Sequence edits to a minibinder against an HTH marR-type domain-containing protein from Eubacteriales

Target sequence: MLMNWRRLEHMTKYHEKMFRIMNQFRKLNISDMLPGISRMEYLTMLLAMKAEDDRRISVSELIKRACVKPSAISRTLRGLEQKGYVERVVNPEDRRNTYVVMTEEGIAIMQQAEKIMKDFSDAVGKRVDQEEGERLLCYLNDVYIAAQEEISCRKWKNRKENDDE

Starting binder sequence: MREEIESAIERVRERIEATKDKNPHVADFGERLLRILEEALEAEIKDRSAQAAIIALSALFEMLDPQDVELAEFFVNLAEFFLKRAKERER

Predicted starting complex, target first:
């Protein structure tokens, strides 16, 4: 019983450390490496490429799946059109059926973006060499192991203490 | 470590199911991560640092917002790199 309460408390502290690490990664601004496209432009084109209609998606579906305001999608689409990466096709019979269609240039820039991201990830992995990389990743793992050990140590101390004796 | 990888697999499966209709790009990254975790389990990777890193990267992946596409890609690519390196060293 007491062990379960202490374990839950220590797991909460572990999750807090993971949130801090996550926030550090967010500060890297990795999207700045994308080839002349923003994070939202990349997301928009990913959604269009993965749509059932191959390389196209309705604007209403984009808004729904990106979980953003329509104005953010409008700005993103304007930028993508200016760069020649997408086109909008309006159904003349129903203007509510506007599609975003990937151009060949848009597909090519997404392939370039994927290569840039892969090359970056590989370069990071290579900087984390056998010994240095294991130390960096072992540092994260050592923090986890140390937290587990401290939890266990505190459980042993709690078993020895009987404050109602 | 085997139980921790199996737990990560179940969490990623749940994330895939929860996102496949609303955020299919997240589900696709999740499918890649799921394959990495399953391969780590089947290959019986002994490198504790690689296992811990892949599990930690899967936990970070679960904390991402759907708009964090570049971080999702980075974490999954890095997990793949560490898996491949560990497998090569253990051959």
């Amino acid at each position: 019983m007491l062990m379960n309460w202490r374990r839950l408390e220590h797991m909460t502290k572990y999750h807090e450390k993971m949130f801090r690490i996550m926030n550090q990664f967010r500060k890297l601004n990795i999207s700045d490496m994308l080839p002349g496209i923003s994070r939202m432009e990349y997301l928009t084109m990913l959604l269009a490429m993965k749509a059932e209609d191959d390389r196209r998606i309705s604007v209403s579906e984009l808004i729904k799946r990106a979980c953003v305001k329509p104005s953010a999608i409008s700005r993103t689409l304007r930028g993508l059109e200016q760069k020649g990466y997408v086109e909008r096709v309006v159904n003349p019979e129903d203007r509510r059926n506007t599609y975003v269609v990937m151009t060949e240039e848009g597909i090519a820039i997404m392939q370039q973006a994927e290569k840039i991201m892969k090359d970056f990830s590989d370069a990071v992995g290579k900087r984390v060499d056998q010994e240095e990389g294991e130390r960096l990743l072992c540092y994260l793992n050592d923090v986890y192991i140390a937290a587990q050990e401290e939890i266990s140590c505190r459980k042993w101390k709690n078993r020895k203490e009987n404050d109602d004796e | 470590m085997r139980e921790e990888i199996e737990s990560a697999i179940e969490r990623v499966r749940e994330r895939i199911e929860a996102t496949k209709d609303k955020n299919p790009h997240v589900a696709d990254f999740g499918e890649r991560l799921l394959r990495i975790l399953e391969e780590a389990l089947e290959a019986e990777i002994k490198d504790r640092s690689a296992q811990a890193a892949i599990i930690a990267l899967s936990a970070l992946f679960e904390m991402l917002d759907p708009q964090d596409v570049e971080l999702a890609e980075f974490f999954v690519n890095l997990a793949e790199f560490f898996l491949k390196r560990a497998k090569e060293r253990e051959r």

All structures were computed, and every effect on binding was inferred from those predicted complexes rather than measured.

Design 1 introduced A59E into the starting binder, which served as the initial baseline. A59, in the binder's third helix, only grazed target M18. Given this edit, the model expected improved binding. E59 lay against target Y14 and formed a hydrogen bond with it, probably because the longer side chain could reach a hydroxyl group inaccessible to alanine. This design became the baseline.

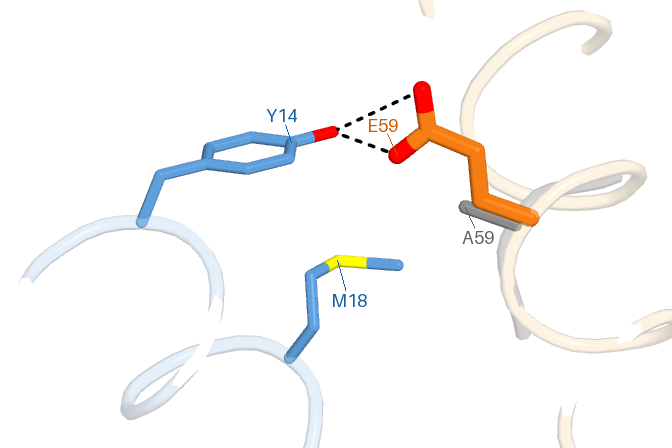
A59E beside target Y14 and M18, with the old side chain in gray, the new one in orange and target residues in blue. Here and below, any dashes link polar atoms that lie close in one sampled model; the text counts only contacts that most of the models share.

Design 2 combined E59W, L60M and F74S. E59 had bonded to target Y14, L60 had rested on target M18, I21, M22 and F25, and F74, in the binder's fourth helix, had sat among target F25, I30, F120, S121 and V124. The predicted hold on the target was far looser, and no reliable complex emerged. Replacing a large ring with a small polar group at 74 plausibly left a hydrophobic pocket empty, although the other edits may have contributed.

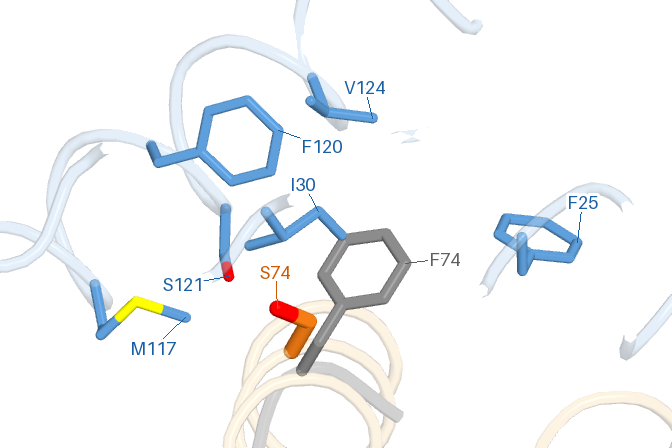
F74S with target F25, I30, M117, F120, S121 and V124.

Design 3 paired M63I with F81Y. M63 had contacted target M18, F19 and M22, while F81, in the fourth helix, had lain along target D122, G125 and K126. Once these edits were introduced, the modelled interaction strengthened. I63 kept the same hydrophobic partners, and Y81 retained the ring contacts while adding a hydrogen bond to target D129. That bond offered a likely explanation, but neither edit was tested alone. Both were carried into the new baseline.

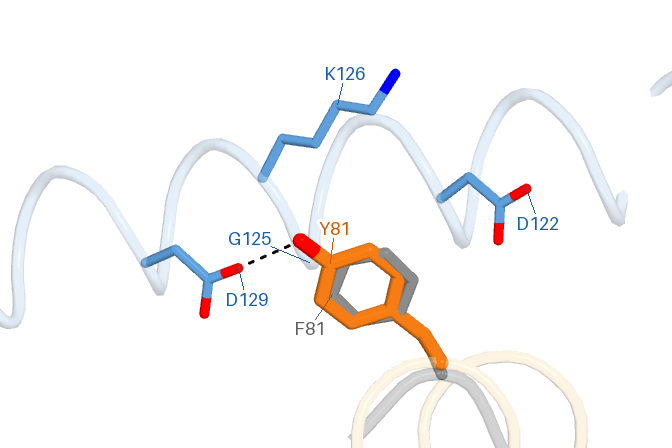
F81Y with target D122, G125, K126 and D129.

Design 4 contained L64M, L78T and F82W. L64, in the loop before the fourth helix, had touched target M22. Within that helix, L78 had skimmed target S121, V124 and G125, and F82 had rested on target V128. In the prediction, this set greatly underperformed the baseline, and the binder could not be placed with confidence. Threonine may have weakened the helix, or tryptophan may have been too bulky beside the target, but the cause remained unresolved.

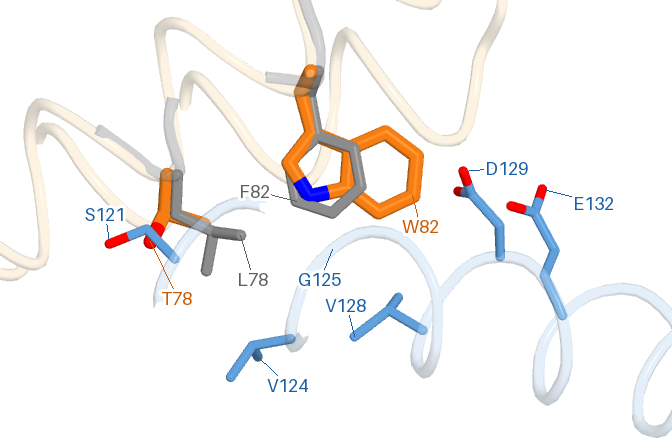
F82W and L78T, overlaid on the earlier design's pose, near target S121, V124, G125, V128, D129 and E132.

Design 5 comprised N23Y, Q67D and Y81F. Binder loop residues N23 and Q67 had donated hydrogen bonds to the target backbone, N23 at R65 and Q67 at A66 and C67, while Y81 had bonded to target D129. Carrying these edits, the binder was predicted to bind much worse than the baseline. Y23 leaned on target R65 and C67, D67 only brushed target R39 and L43, and F81 no longer reached D129. Each edit removed hydrogen bonding, and the combined loss may have outweighed the new contacts that appeared elsewhere.

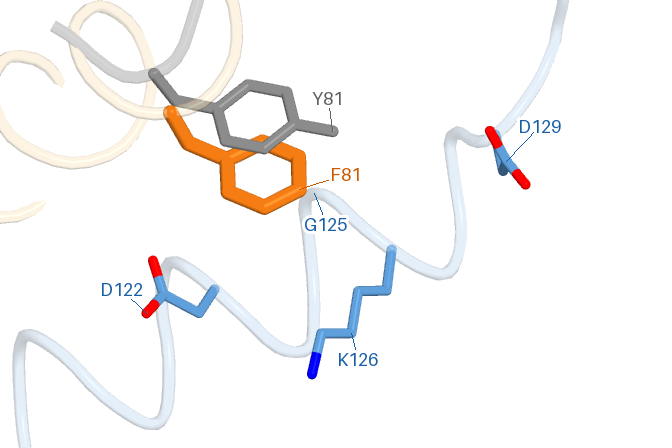
Y81F with target D122, G125, K126 and D129.

Design 6 introduced I63V and E70W. I63 had covered target M18, F19 and M22, and E70, near the start of the fourth helix, had touched target I30 and S31 and formed a salt bridge with target R39. The computed interaction lost strength against the baseline. The smaller V63 gave up M18, while W70 spread over target R26, L28, I30, R39 and Y42 without a charge to pair with R39. Binder D28 also lost its salt bridge to target K50. The added aromatic surface apparently did not compensate for these losses.

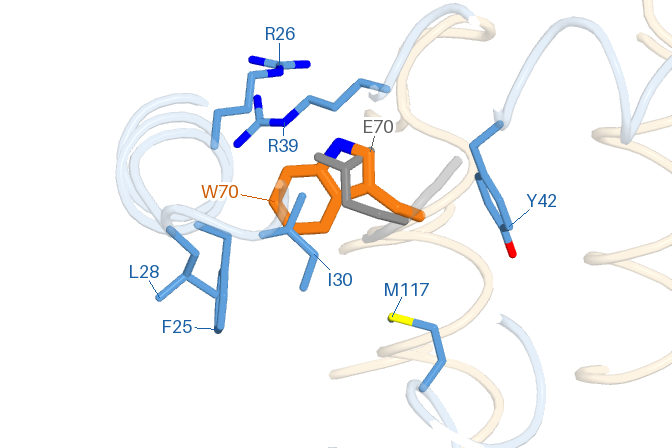
E70W among target F25, R26, L28, I30, R39, Y42 and M117.

Design 7 combined I63R and F75Y. I63 had faced target M18, F19 and M22, and F75, in the fourth helix, had contacted target M22 and F25. The model expected sharply diminished binding and found no dependable arrangement of the chains. Both edits put polar groups against a nonpolar patch, where burying a charge or an unpaired hydroxyl would probably be costly.

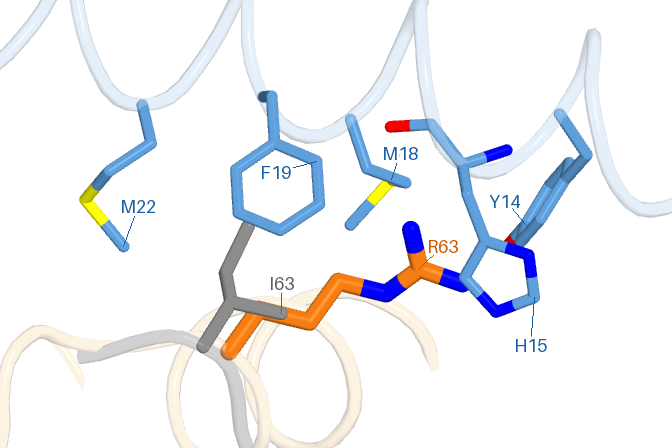
I63R, overlaid on the earlier design's pose, near target Y14, H15, M18, F19 and M22.

Design 8 paired L78I with F82M. L78 had been in marginal contact with target S121, V124 and G125, and F82 had lain against target V128. The binder's predicted grip was much weaker, with its position left uncertain. Both replacements were hydrophobic, and the sparse original contacts did not explain so large an effect. Together with design 4, this suggested that side-chain shape mattered at one or both positions, perhaps within the binder's own fold.

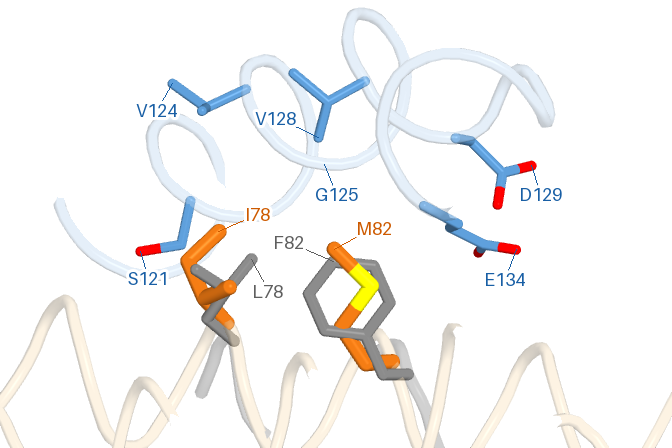
L78I and F82M near target S121, V124, G125, V128, D129 and E134.

Design 9 contained A56G, V69W and Y81M. A56, in the third helix, had grazed target M18. V69, in the fourth, had nestled against target Y42, L43 and L46, and Y81 had stretched along target D122, G125, K126 and D129. With these edits, the modelled interaction weakened greatly and no credible pose was obtained. Glycine could have destabilized its helix, tryptophan could have overfilled the valine site, and methionine lacked the ring and hydroxyl of Y81. These possibilities could not be separated.

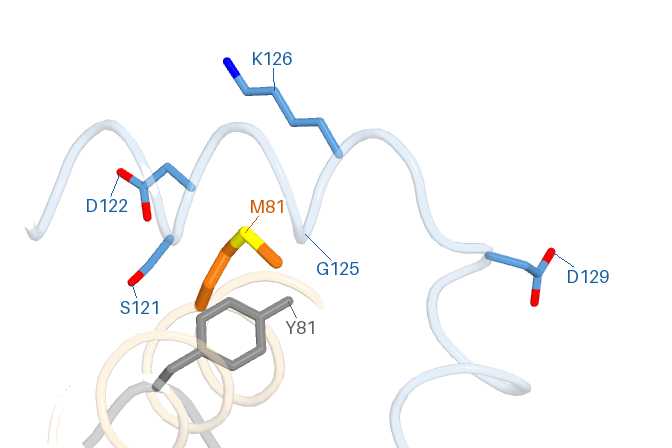
Y81M with target S121, D122, G125, K126 and D129.

Design 10 introduced N23Y and E59L. N23 had bonded to the backbone of target R65, and E59 to target Y14. This pair roughly matched the baseline in predicted binding and was not adopted. Y23 again rested on target R65 and C67, whereas L59 made only slight contact with target Y14 and M18. New contacts, including a salt bridge from binder R89 to target E132, may have offset the lost hydrogen bonds. The result made N23Y a less likely sole cause of the decline in design 5.

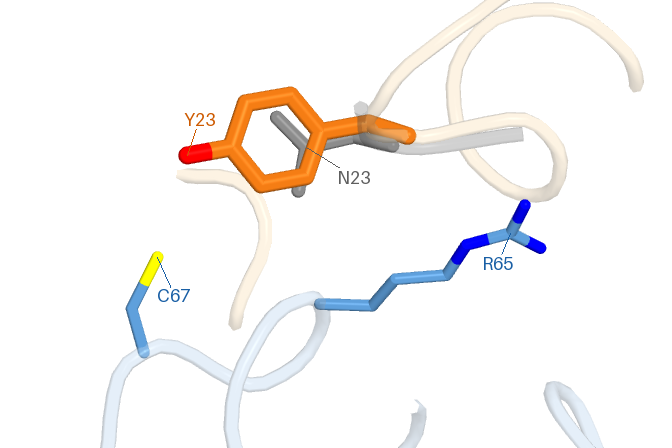
N23Y beside target R65 and C67.

Design 11 combined F74A and F75L. F74 had occupied the pocket lined by target F25, I30, F120, S121 and V124, and F75 had covered target M22 and F25. The resulting binder was predicted to bind far worse than the baseline and had no well-defined placement. Shrinking both neighboring rings probably removed much of the hydrophobic surface buried around target F25.

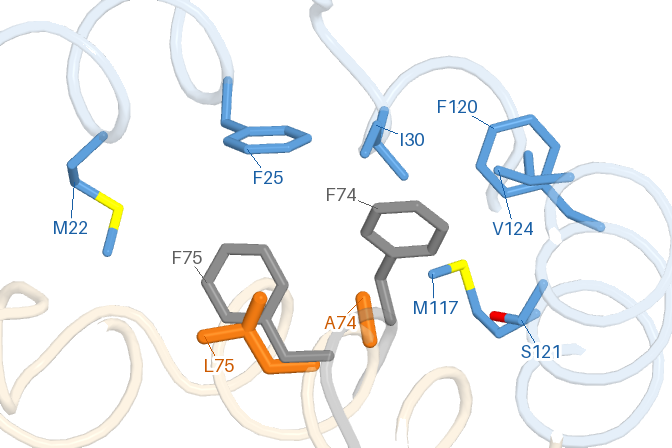
F74A and F75L, overlaid on the earlier design's pose, among target M22, F25, I30, M117, F120, S121 and V124.

Design 12 carried only D68E. D68, in the loop leading into the fourth helix, had formed a salt bridge with target R26. The computed interaction kept about the strength of the baseline. E68 preserved the bridge and added some packing against R26, suggesting that this site could accommodate either length of acidic side chain. D68 was retained.

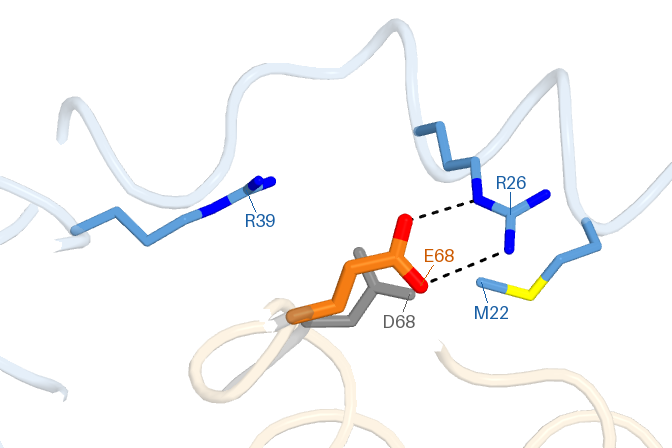
D68E with target M22, R26 and R39.

Design 13 comprised N23Q, I63M and E70D. N23 had bonded to the backbone of target R65, I63 had contacted target M18, F19 and M22, and E70 had paired with target R39 beside I30 and S31. Given these edits, the model expected better binding. Q23 only skimmed target R65 and C67. The restored M63 kept the hydrophobic contacts and bonded through its backbone to target R26. D70 maintained the salt bridge and added a hydrogen bond to the backbone of target S31, which the shorter acid may have been better placed to reach. No edit could be credited individually, and all three entered the baseline.

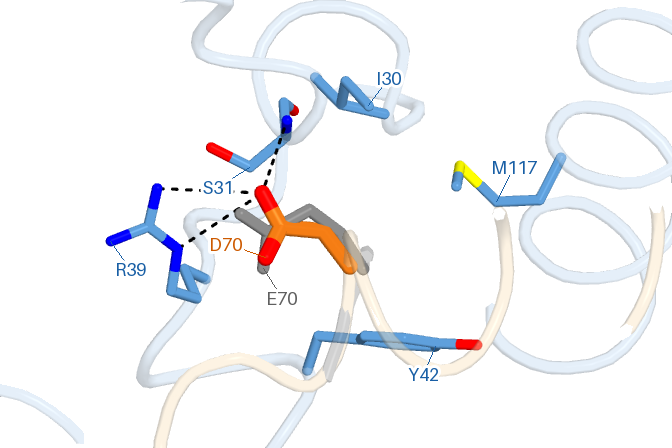
E70D with target I30, S31, R39, Y42 and M117.

Design 14 contained Q67N, F74E and K84F. Q67 now made only glancing contact with target R39, L43, A66 and C67, F74 filled its pocket between target F25, I30, F120, S121 and V124, and K84, in the fourth helix, had no consistent target partner. The predicted hold was far looser, and the chains had no trustworthy docking arrangement. A carboxylate in the hydrophobic pocket was the likeliest cause. This agreed with the serine and alanine variants at 74, although each had come with other edits.

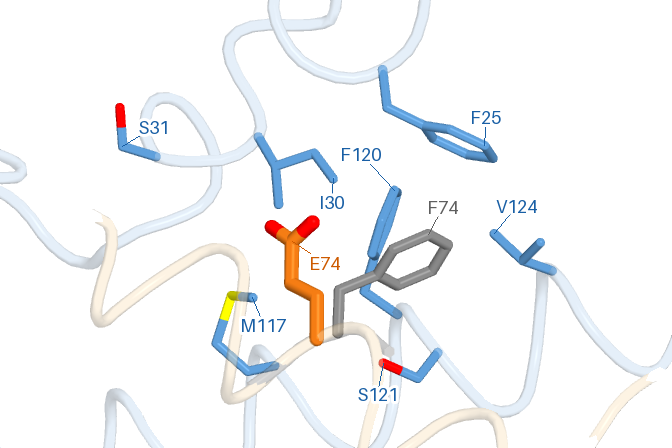
F74E, overlaid on the earlier design's pose, among target F25, I30, S31, M117, F120, S121 and V124.

Design 15 paired L64I with D70R. L64 had touched target M22, while D70 had bonded to the backbone of target S31 and paired with target R39. Once these edits were made, the modelled interaction weakened. I64 still contacted M22. R70 reached target L34 and Y42 and bonded to S31, but brought a positive charge close to R39, and binder L71 and F74 both lost contact with target I30. Exchanging attraction for repulsion probably contributed. As with tryptophan, broader contact at 70 seemed a poor substitute for an acid.

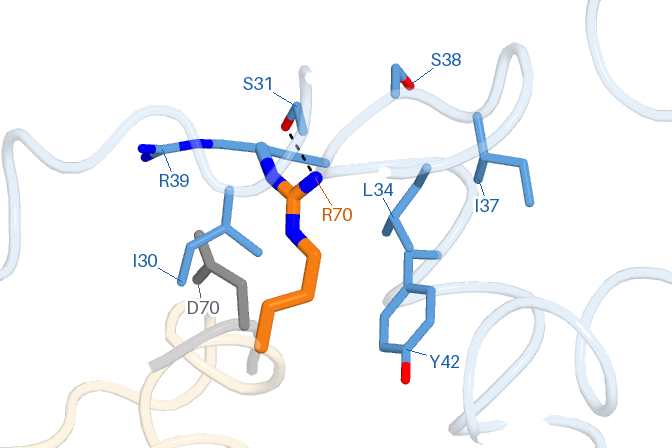
D70R among target I30, S31, L34, I37, S38, R39 and Y42.

Design 16 carried only M63L. M63 had lain against target M18, F19 and M22, with its backbone bonded to target R26. In the prediction, this variant stood about level with the baseline. L63 reproduced all of these contacts, suggesting that the patch needed a nonpolar side chain of sufficient size rather than methionine specifically. M63 was kept.

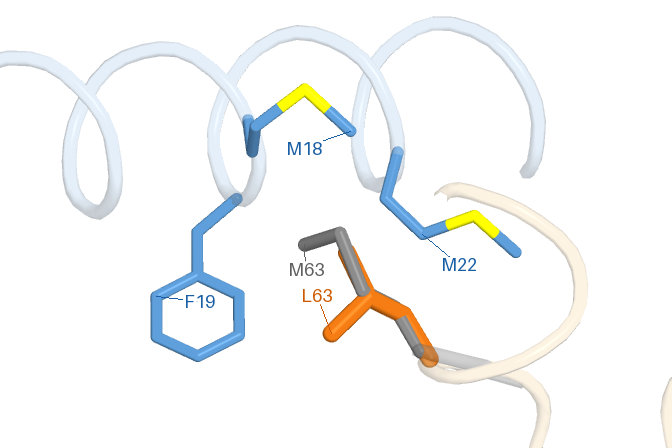
M63L with target M18, F19 and M22.

Design 17 introduced Y81L alone. Y81 had packed along target D122, G125, K126 and D129, with hydrogen bonds to D129 and the backbone of K126. The binder was predicted to bind much worse than the baseline. L81 touched only target G125, and binder S49 and R85 lost their polar links to target E132. This isolated edit showed the importance of position 81 in the model. The flat ring probably suited the shallow surface over glycine while holding its hydroxyl near polar partners, and leucine could do neither.

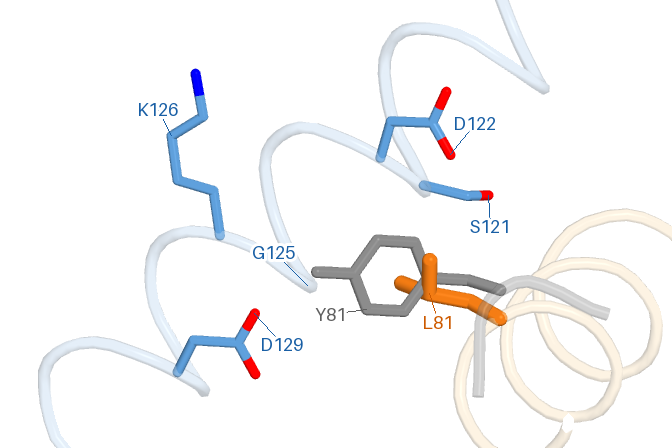
Y81L with target S121, D122, G125, K126 and D129.

Design 18 combined L64H, D65A and E73L. In the binder loop, L64 had contacted target M22 and D65 had formed a salt bridge with target R26. E73, in the fourth helix, had bonded to target Y42 and touched target M117. The computed interaction lost a great deal of strength against the baseline. H64 bonded to the backbone of M22 and leaned on R26, A65 had no lasting contact, and L73 kept only M117. The binder's third helix also lost contacts with target Y14, M18 and R26. Removing two acidic partners while making position 64 polar plausibly unsettled this region.

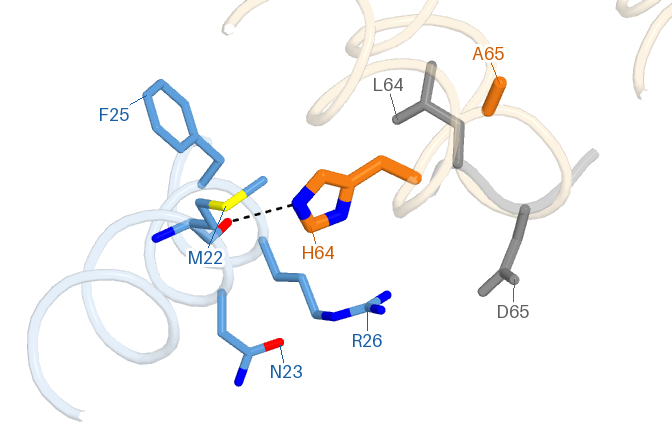
L64H and D65A near target M22, N23, F25 and R26.

Design 13 was the best overall, with a confidently modelled interface and far better predicted binding than the starting binder. It differed from the start by N23Q, A59E, E70D and F81Y, position 63 having returned to methionine.

Its sequence was: MREEIESAIERVRERIEATKDKQPHVADFGERLLRILEEALEAEIKDRSAQAAIIALSELFEMLDPQDVDLAEFFVNLAEYFLKRAKERER

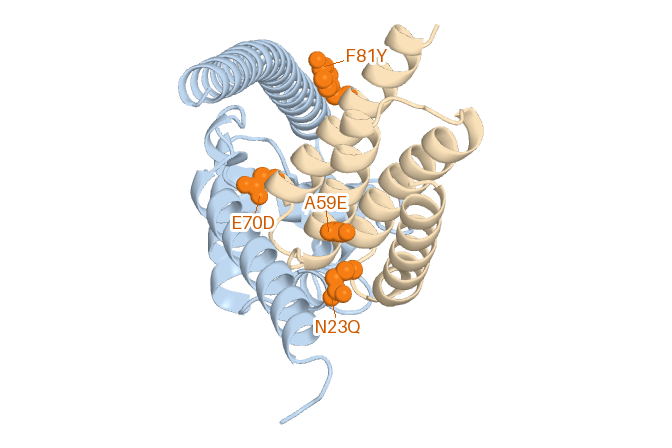
The whole final complex, with the target in pale blue, the binder in pale orange and side chains that differ from the start as orange spheres.

Overall, the predictions favored a hydrophobic center bordered by well-matched polar groups. Binder L60, M63, L64, L71 and F75 covered the target patch formed by M18, F19, I21, M22 and F25, with leucine or isoleucine also accommodated at 63. F74 filled the pocket between target F25, I30, F120 and V124, and compact V69 fitted against target Y42, L43 and L46. Around this center, the favored binder residues were tyrosine at 81 for target G125, K126 and D129, glutamate at 59 for target Y14, and an acid at 70 for target R39, aspartate in the best design. Acids at binder 65 and 68 paired with target R26, while binder D28 met target K50, and binder R85 met target D129 and E132.

The predictions disfavored leucine at 81 and, on the less direct evidence of combined edits, small or charged residues at 74, polar groups at 63 or 75, bulk at 69, tryptophan or arginine at 70, and loss of the acids at 65 and 73. They also favored leaving L78 and F82 in place despite their modest contact with the target.